# Editing a minibinder against an Enterobacterales mobile element protein

A phenylalanine on one of the target's helices marks this site, a surface of helices and strands with hydrophobic side chains among lysines and arginines. The target is a mobile element protein from Enterobacterales, possibly a single domain of it, and the binder has 90 residues.

Target sequence: MALNDSKIRAAKPLAKSYKLTDSQGLYLTVSASGAKLWYFRYRLGGKENRLAFGPYPQTTLSEAREKRDAARNKRPAFGDRRQSSTSVSP

Starting binder: SAQEEYYNVLISEAEGKTLIDIEGEFDKKKGFLIIFMTKKDKNGNPRFDFIMVKISKKGARIIKKVMKIVKSMSAKTAVKIILMAIKLLQ

Structure prediction before any mutation:
Amino acid sequence: MALNDSKIRAAKPLAKSYKLTDSQGLYLTVSASGAKLWYFRYRLGGKENRLAFGPYPQTTLSEAREKRDAARNKRPAFGDRRQSSTSVSP
Amino acid sequence: SAQEEYYNVLISEAEGKTLIDIEGEFDKKKGFLIIFMTKKDKNGNPRFDFIMVKISKKGARIIKKVMKIVKSMSAKTAVKIILMAIKLLQ
């Protein structure tokens, strides 16, 4: 069910792009070119969307899971943050 | 390369969208930017979307300045400039 680095490294490009699912909306695509890109699947306004998190291995499995967790926390606050306040980064 | 495919995906996600806000998440070891966008659907109704862009500790201060500059631009232009700045700071 959940991915590990062995499964990811073993995944070979095929004629068509395909997905390897982790958990909680996170998945990796393997393109025909051999590019491995992380995505997070989510819903907004009843429509399914995705976020691109970056290529494997430059974005590691643990980093992709961190981004998934952060994105899951930000989804409900998208409208609230827009209405209530503006965040300022250091 | 997979990095080029990733950047092209991010630019494509921003195509035809209007920038709402950019927020930085610089917790722990690494950080990311959340780029909030809007686009009108076929009926002219606004739809909200966002993307996440990984940033390094090294680039965080410079990216903060870039965020201020690009907030007046289209989402596509803002994303292109942010990715260029990240690429140059690596």

All structures and binding changes here are computed predictions, not observations. Each step edits the working design, the best so far, and is compared with it.

## Step 1: K39F

Problem: Binder K39, on strand 2, has no lasting target contact. What does phenylalanine do there?

Solution: It brings a large predicted gain and is kept. F39 makes no lasting contact either, but the pose shifts. Binder E5, P46 and R47 now rest against target L37, L44 and N49, while E5 loses its hydrogen bond to target S33 and binder F50 and M52 lose some packing. The benefit is probably indirect.

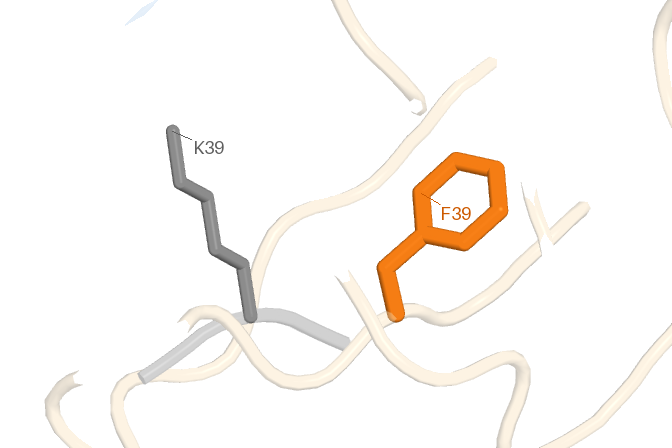
K39F, with no target residue near enough to draw; close-ups show old side chains gray, new ones orange and target residues blue. These views use one predicted model apiece and draw its polar contacts as dashes; the text follows the consensus of the predictions, so the two can differ.

## Step 2: E13N and R47L

Problem: Binder E13 forms a salt bridge with target R50, and binder R47 hydrogen-bonds to target N49 near the like-charged K47. What if both become neutral?

Solution: The pair is strongly disfavored by the calculation and dropped. No reliable pose emerges, so neither edit can be singled out.

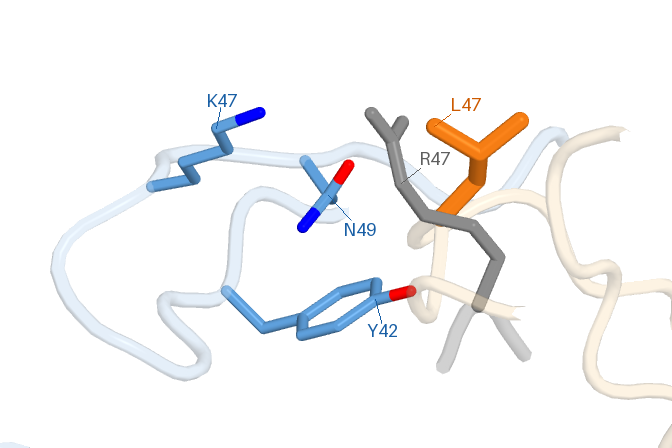
R47L beside target Y42, K47 and N49.

## Step 3: F48M

Problem: Binder F48, on strand 3, lies against target Y42, L44 and F78. How does methionine compare?

Solution: It is expected to reduce affinity, so F48 stays. M48 retains a backbone hydrogen bond to target Y42 but packs only against F78. A slender, flexible chain probably fills this hydrophobic patch less well.

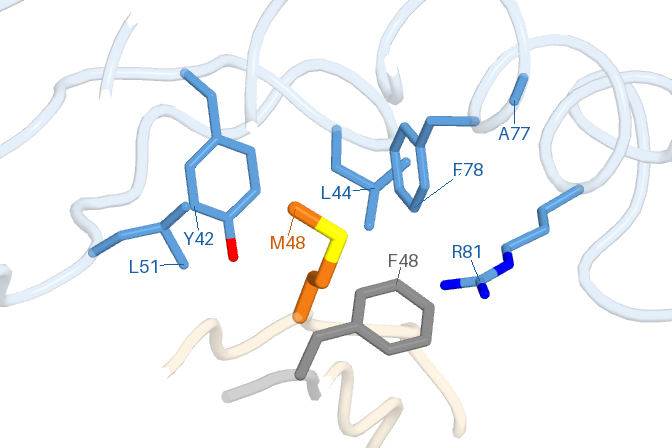
F48M with target Y42, L44 and F78.

## Step 4: I34Y and M52Y

Problem: Binder I34 grazes target A70, while binder M52 sits against target E66 and K67. What do two tyrosines do?

Solution: They give a large predicted loss and are discarded. Y52 hydrogen-bonds to target E66, Y34 finds no stable partner, and binder E5 leaves target L37. Either ring may be too bulky beside this target helix.

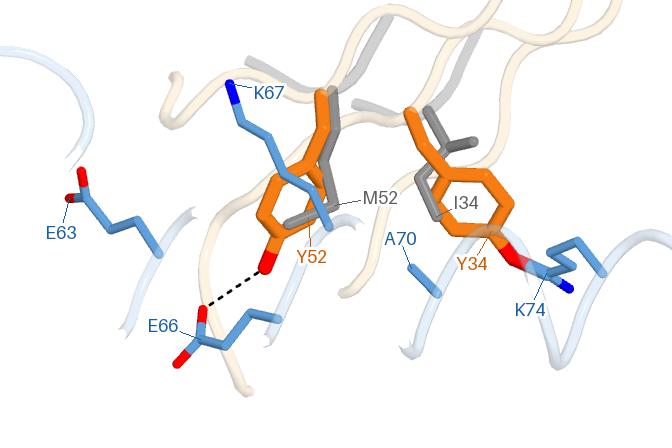
I34Y and M52Y facing target E66, K67 and A70.

## Step 5: E13D

Problem: Binder E13, on helix 1, pairs with target R50. What happens with the same charge on a shorter chain?

Solution: The edit is expected to reduce affinity sharply and is rejected. The complex has no dependable pose. Aspartate's shorter reach and weaker preference for helices could both matter.

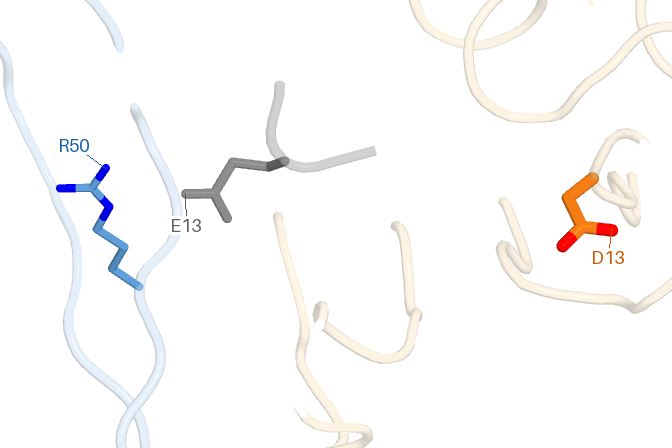
E13D near target R50.

## Step 6: A2L and E5K

Problem: Binder A2 touches target P55, and binder E5 touches target L37. How do leucine and lysine fare?

Solution: A predicted loss leaves the working design unchanged. L2 adds contact with target Q58, but K5 holds nothing and binder E13 loses its salt bridge. Added positive charge may suit this basic target poorly, though the edits are not separated.

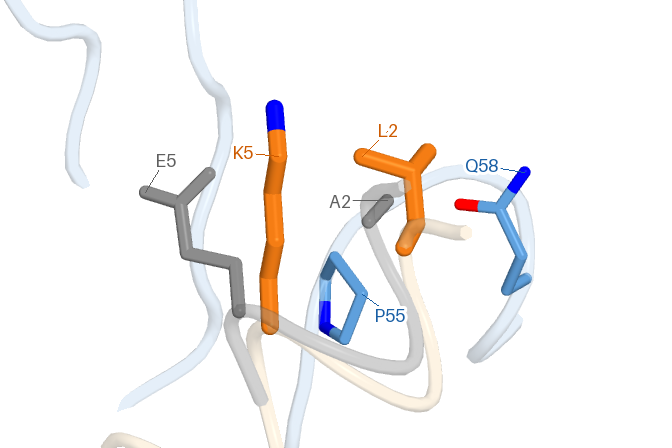
A2L and E5K, with target P55 and Q58.

## Step 7: F32H and P46K

Problem: Binder F32 makes no consistent target contact, and binder P46 leans on target L44. What follows from histidine and lysine?

Solution: The pair is favored by the calculation and joins the working design. H32 stays off the target and K46 only brushes L44, so the contacts do not explain the gain.

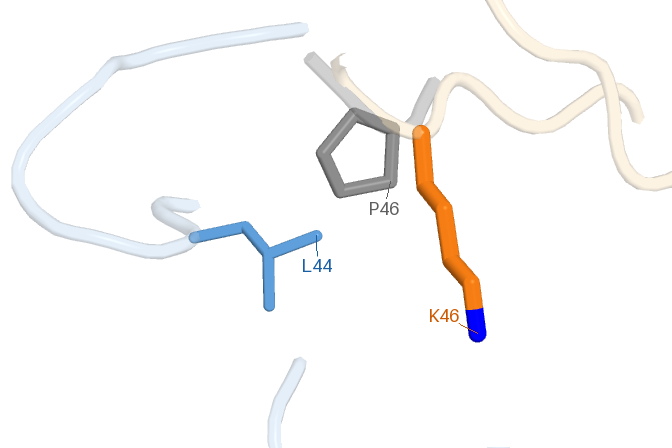
P46K next to target L44.

## Step 8: I34M

Problem: Binder I34, on strand 2, just reaches target A70. What does methionine change?

Solution: The result is a predicted loss, and I34 remains. M34 touches as lightly, but binder E23 loses its salt bridge to target K74, and binder F50 leaves target L51. Isoleucine's β-branching, which suits strands, may help position its neighbors.

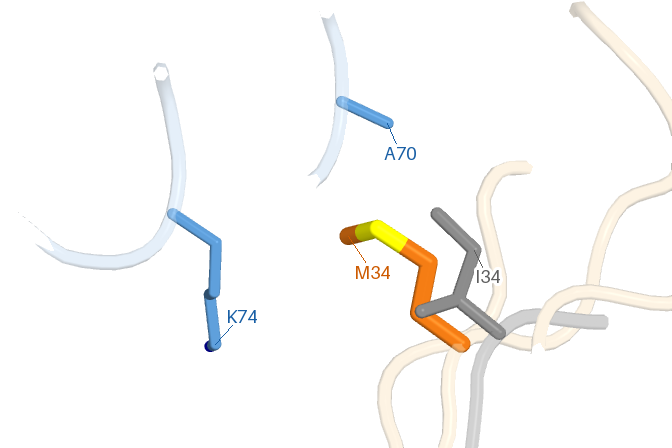
I34M near target A70 and K74.

## Step 9: Y6E and F48Y

Problem: Binder Y6 covers target A52, F53, G54 and P55, and binder F48 meets target Y42, L44 and F78. What if both become more polar?

Solution: A large predicted loss rules the pair out, with no trustworthy pose. Glutamate cannot mimic a ring lying flat on a strand, but the added hydroxyl at 48 could also contribute.

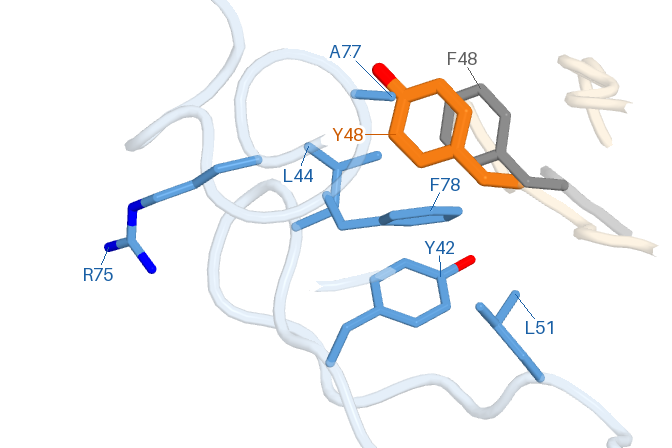
F48Y among target Y42, L44 and F78.

## Step 10: K17A and F36W

Problem: Binder K17, in a loop, has no regular target partner, while binder F36 contacts target K74, R75 and F78. What do alanine and tryptophan bring?

Solution: Predicted affinity is essentially unchanged, and neither is adopted. W36 also reaches target L51 and A71, but binder F50 leaves A71 and binder R47 loses its hydrogen bond. These changes may cancel.

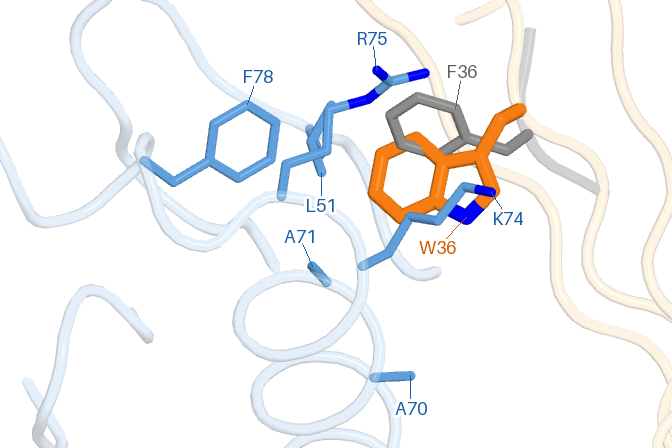
F36W with target L51, A71, K74, R75 and F78.

## Step 11: Y6V and R47W

Problem: Binder Y6 spans target A52 to P55, and binder R47 bonds to target N49. What happens when the first shrinks and the second grows?

Solution: The calculation strongly disfavors the pair, which is set aside without a credible pose. As in step 9, losing the Y6 ring is a plausible but unproven cause.

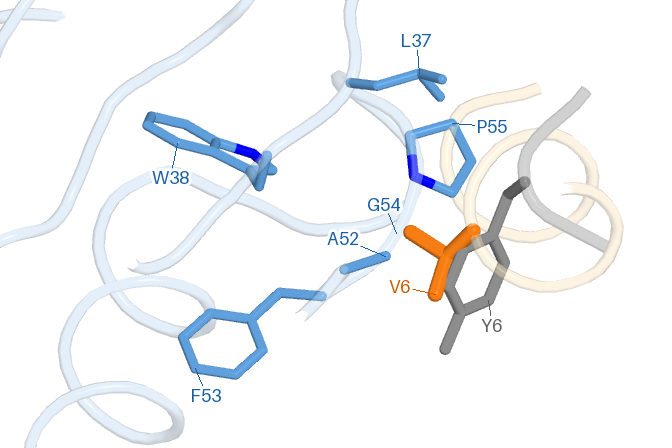
Y6V over target A52, F53, G54 and P55.

## Step 12: F36W and D49Q

Problem: Binder F36 rests on target K74, R75 and F78, and binder D49 skims target L51. How does tryptophan fare alongside glutamine?

Solution: Together they are expected to enhance affinity, and both are carried forward. W36 again adds target L51 and A71, while Q49 still only skims L51. Binder F50 and M52 give up some contacts. The contrast with step 10 suggests that tryptophan's effect depends on the accompanying edit, but neither is tested alone.

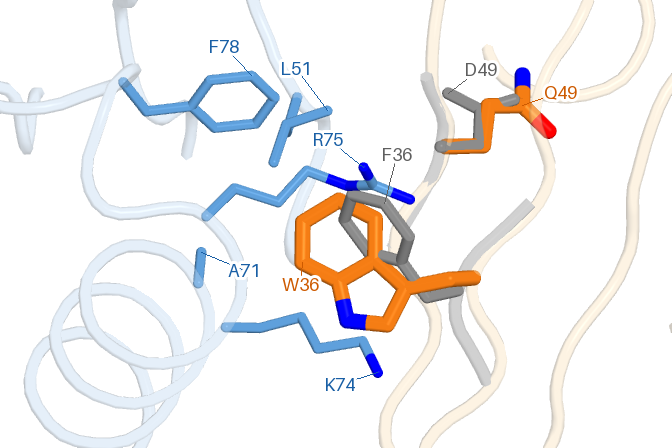
F36W and D49Q with target L51, A71, K74, R75 and F78.

## Step 13: A2D and E13L

Problem: Binder A2 meets target P55, and binder E13 pairs with target R50. What if position 2 carries the acid and 13 becomes leucine?

Solution: This is a predicted loss and is not kept. D2 still meets P55, while L13 has no lasting contact. The missing charge pair may contribute, as may aspartate beside nonpolar proline.

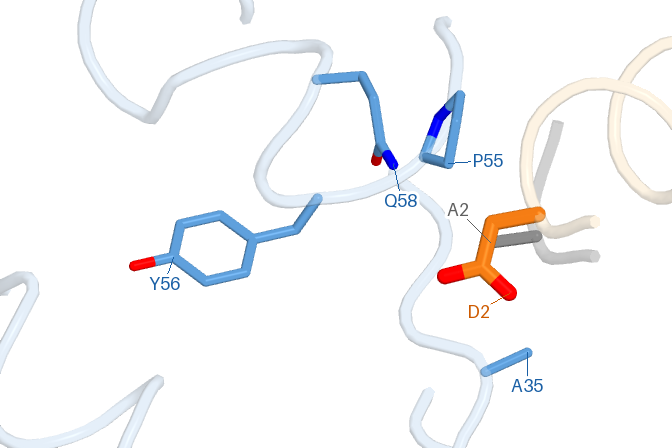
A2D near target P55 and Q58.

## Step 14: E23L and R47D

Problem: Binder E23 forms a salt bridge with target K74, and binder R47 bonds to target N49. What do leucine and aspartate do?

Solution: The calculation is about neutral, so the working design stands. D47 only grazes target Y42 and N49. Binder L23 and W36 reach target P76, and binder W36 and F48 gain hydrogen bonds, perhaps compensating.

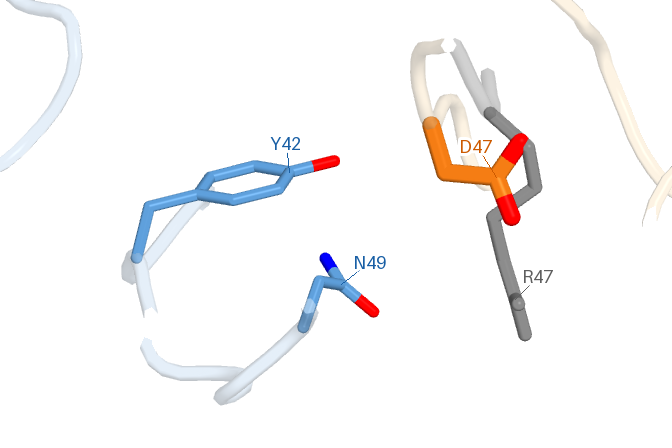
R47D beside target Y42 and N49.

## Step 15: E5R and F50K

Problem: Binder E5 lightly touches target S31, S33, A35 and L37, while binder F50 nestles among target F53, K67, A70 and A71. How do two positive charges fare?

Solution: They are expected to reduce affinity greatly and are rejected. No convincing pose forms. Lysine in a largely nonpolar pocket beside target K67 is a likely cost, though R5 may share responsibility.

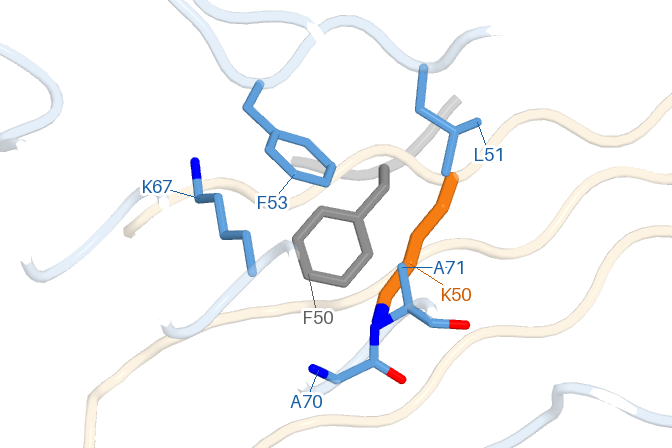
F50K among target F53, K67, A70 and A71.

## Step 16: Q3S and F48L

Problem: Binder Q3 brushes target P55, and binder F48 contacts target Y42, L44, R75 and F78. What do smaller side chains change?

Solution: Predicted affinity holds about level, and the pair is not adopted. S3 remains peripheral, and binder E13 and E23 lose their salt bridges. L48 keeps all of the ring's partners, suggesting that hydrophobic fit matters more here than aromaticity.

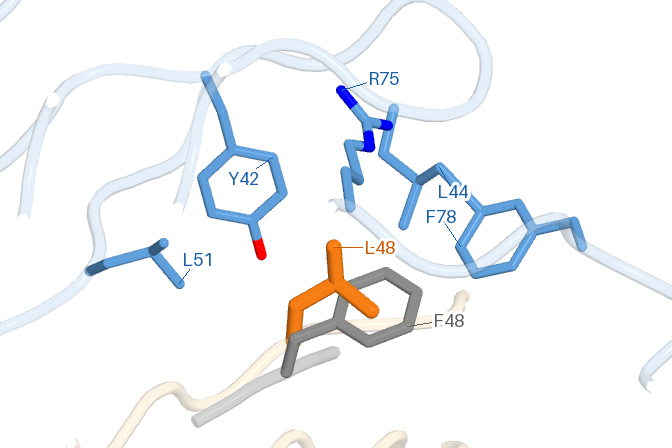
F48L with target Y42, L44, R75 and F78.

## Step 17: E5S and L10Y

Problem: Binder E5 skims the target around S33 and L37, and binder L10 just meets target A52. What comes of serine and tyrosine?

Solution: The predicted loss is large, and both are dropped. S5 loses contact. Y10 hydrogen-bonds to the backbone of target F53, but binder Y6 leaves target A52 and F53. The new ring may displace the existing one.

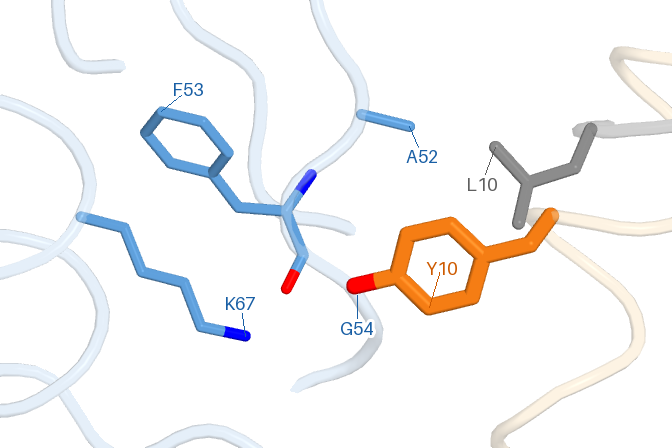
L10Y near target A52, F53 and G54.

## Step 18: E5N

Problem: Binder E5 has only glancing contact with target S31, S33, A35 and L37. What does asparagine do?

Solution: Predicted affinity barely moves, so E5 stays. N5 brushes only target A35, and binder E13 again loses its salt bridge. Neither that bridge nor the charge at 5 seems essential, so step 5 probably reflects more than a broken charge pair.

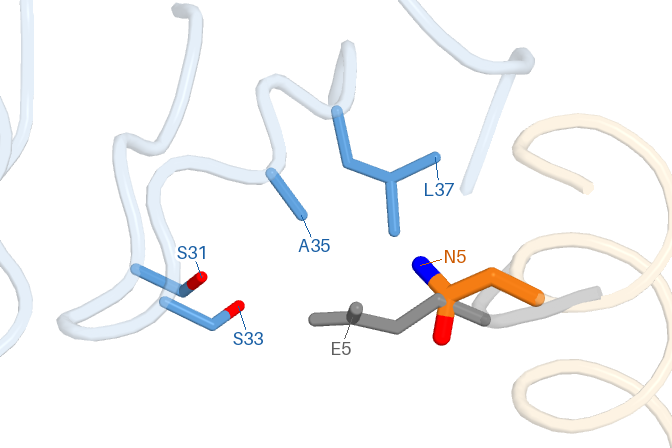
E5N beside target S31, S33, A35 and L37.

## The final design

The best design comes from step 12 and carries F32H, F36W, K39F, P46K and D49Q. It shows a large predicted gain over the start, with a confidently modelled interface.

Final binder: SAQEEYYNVLISEAEGKTLIDIEGEFDKKKGHLIIWMTFKDKNGNKRFQFIMVKISKKGARIIKKVMKIVKSMSAKTAVKIILMAIKLLQ

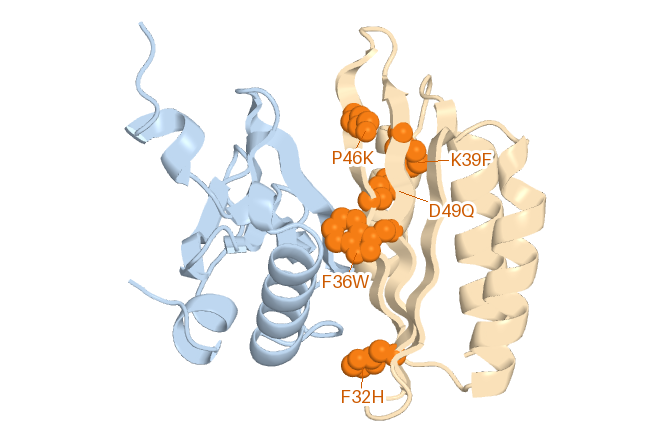
The final complex, with the target pale blue, the binder pale orange and changed side chains as orange spheres.

## What this target wants

The predictions favor hydrophobic side chains on the binder's strands: a large aromatic at 36 against target L51, A71 and K74 to F78, phenylalanine or perhaps leucine at 48 against target Y42, L44 and F78, and F50 and M52 against the target helix bearing K67. On binder helix 1, they favor the Y6 ring across target A52 to P55, with V9 on target Y39.

Binder E13 faces target R50, and binder E23 and E25 face target K74. The calculation prefers glutamate at 13, although the bridges from 13 and 23 can lapse at little predicted cost. Away from direct contact, it favors F39.

The predictions argue against aspartate at 13 and methionine at 34 or 48. Less certainly, because these edits come in pairs, they disfavor removing Y6, placing positive charge at 5 or 50, and adding tyrosine at 10, 34 or 52.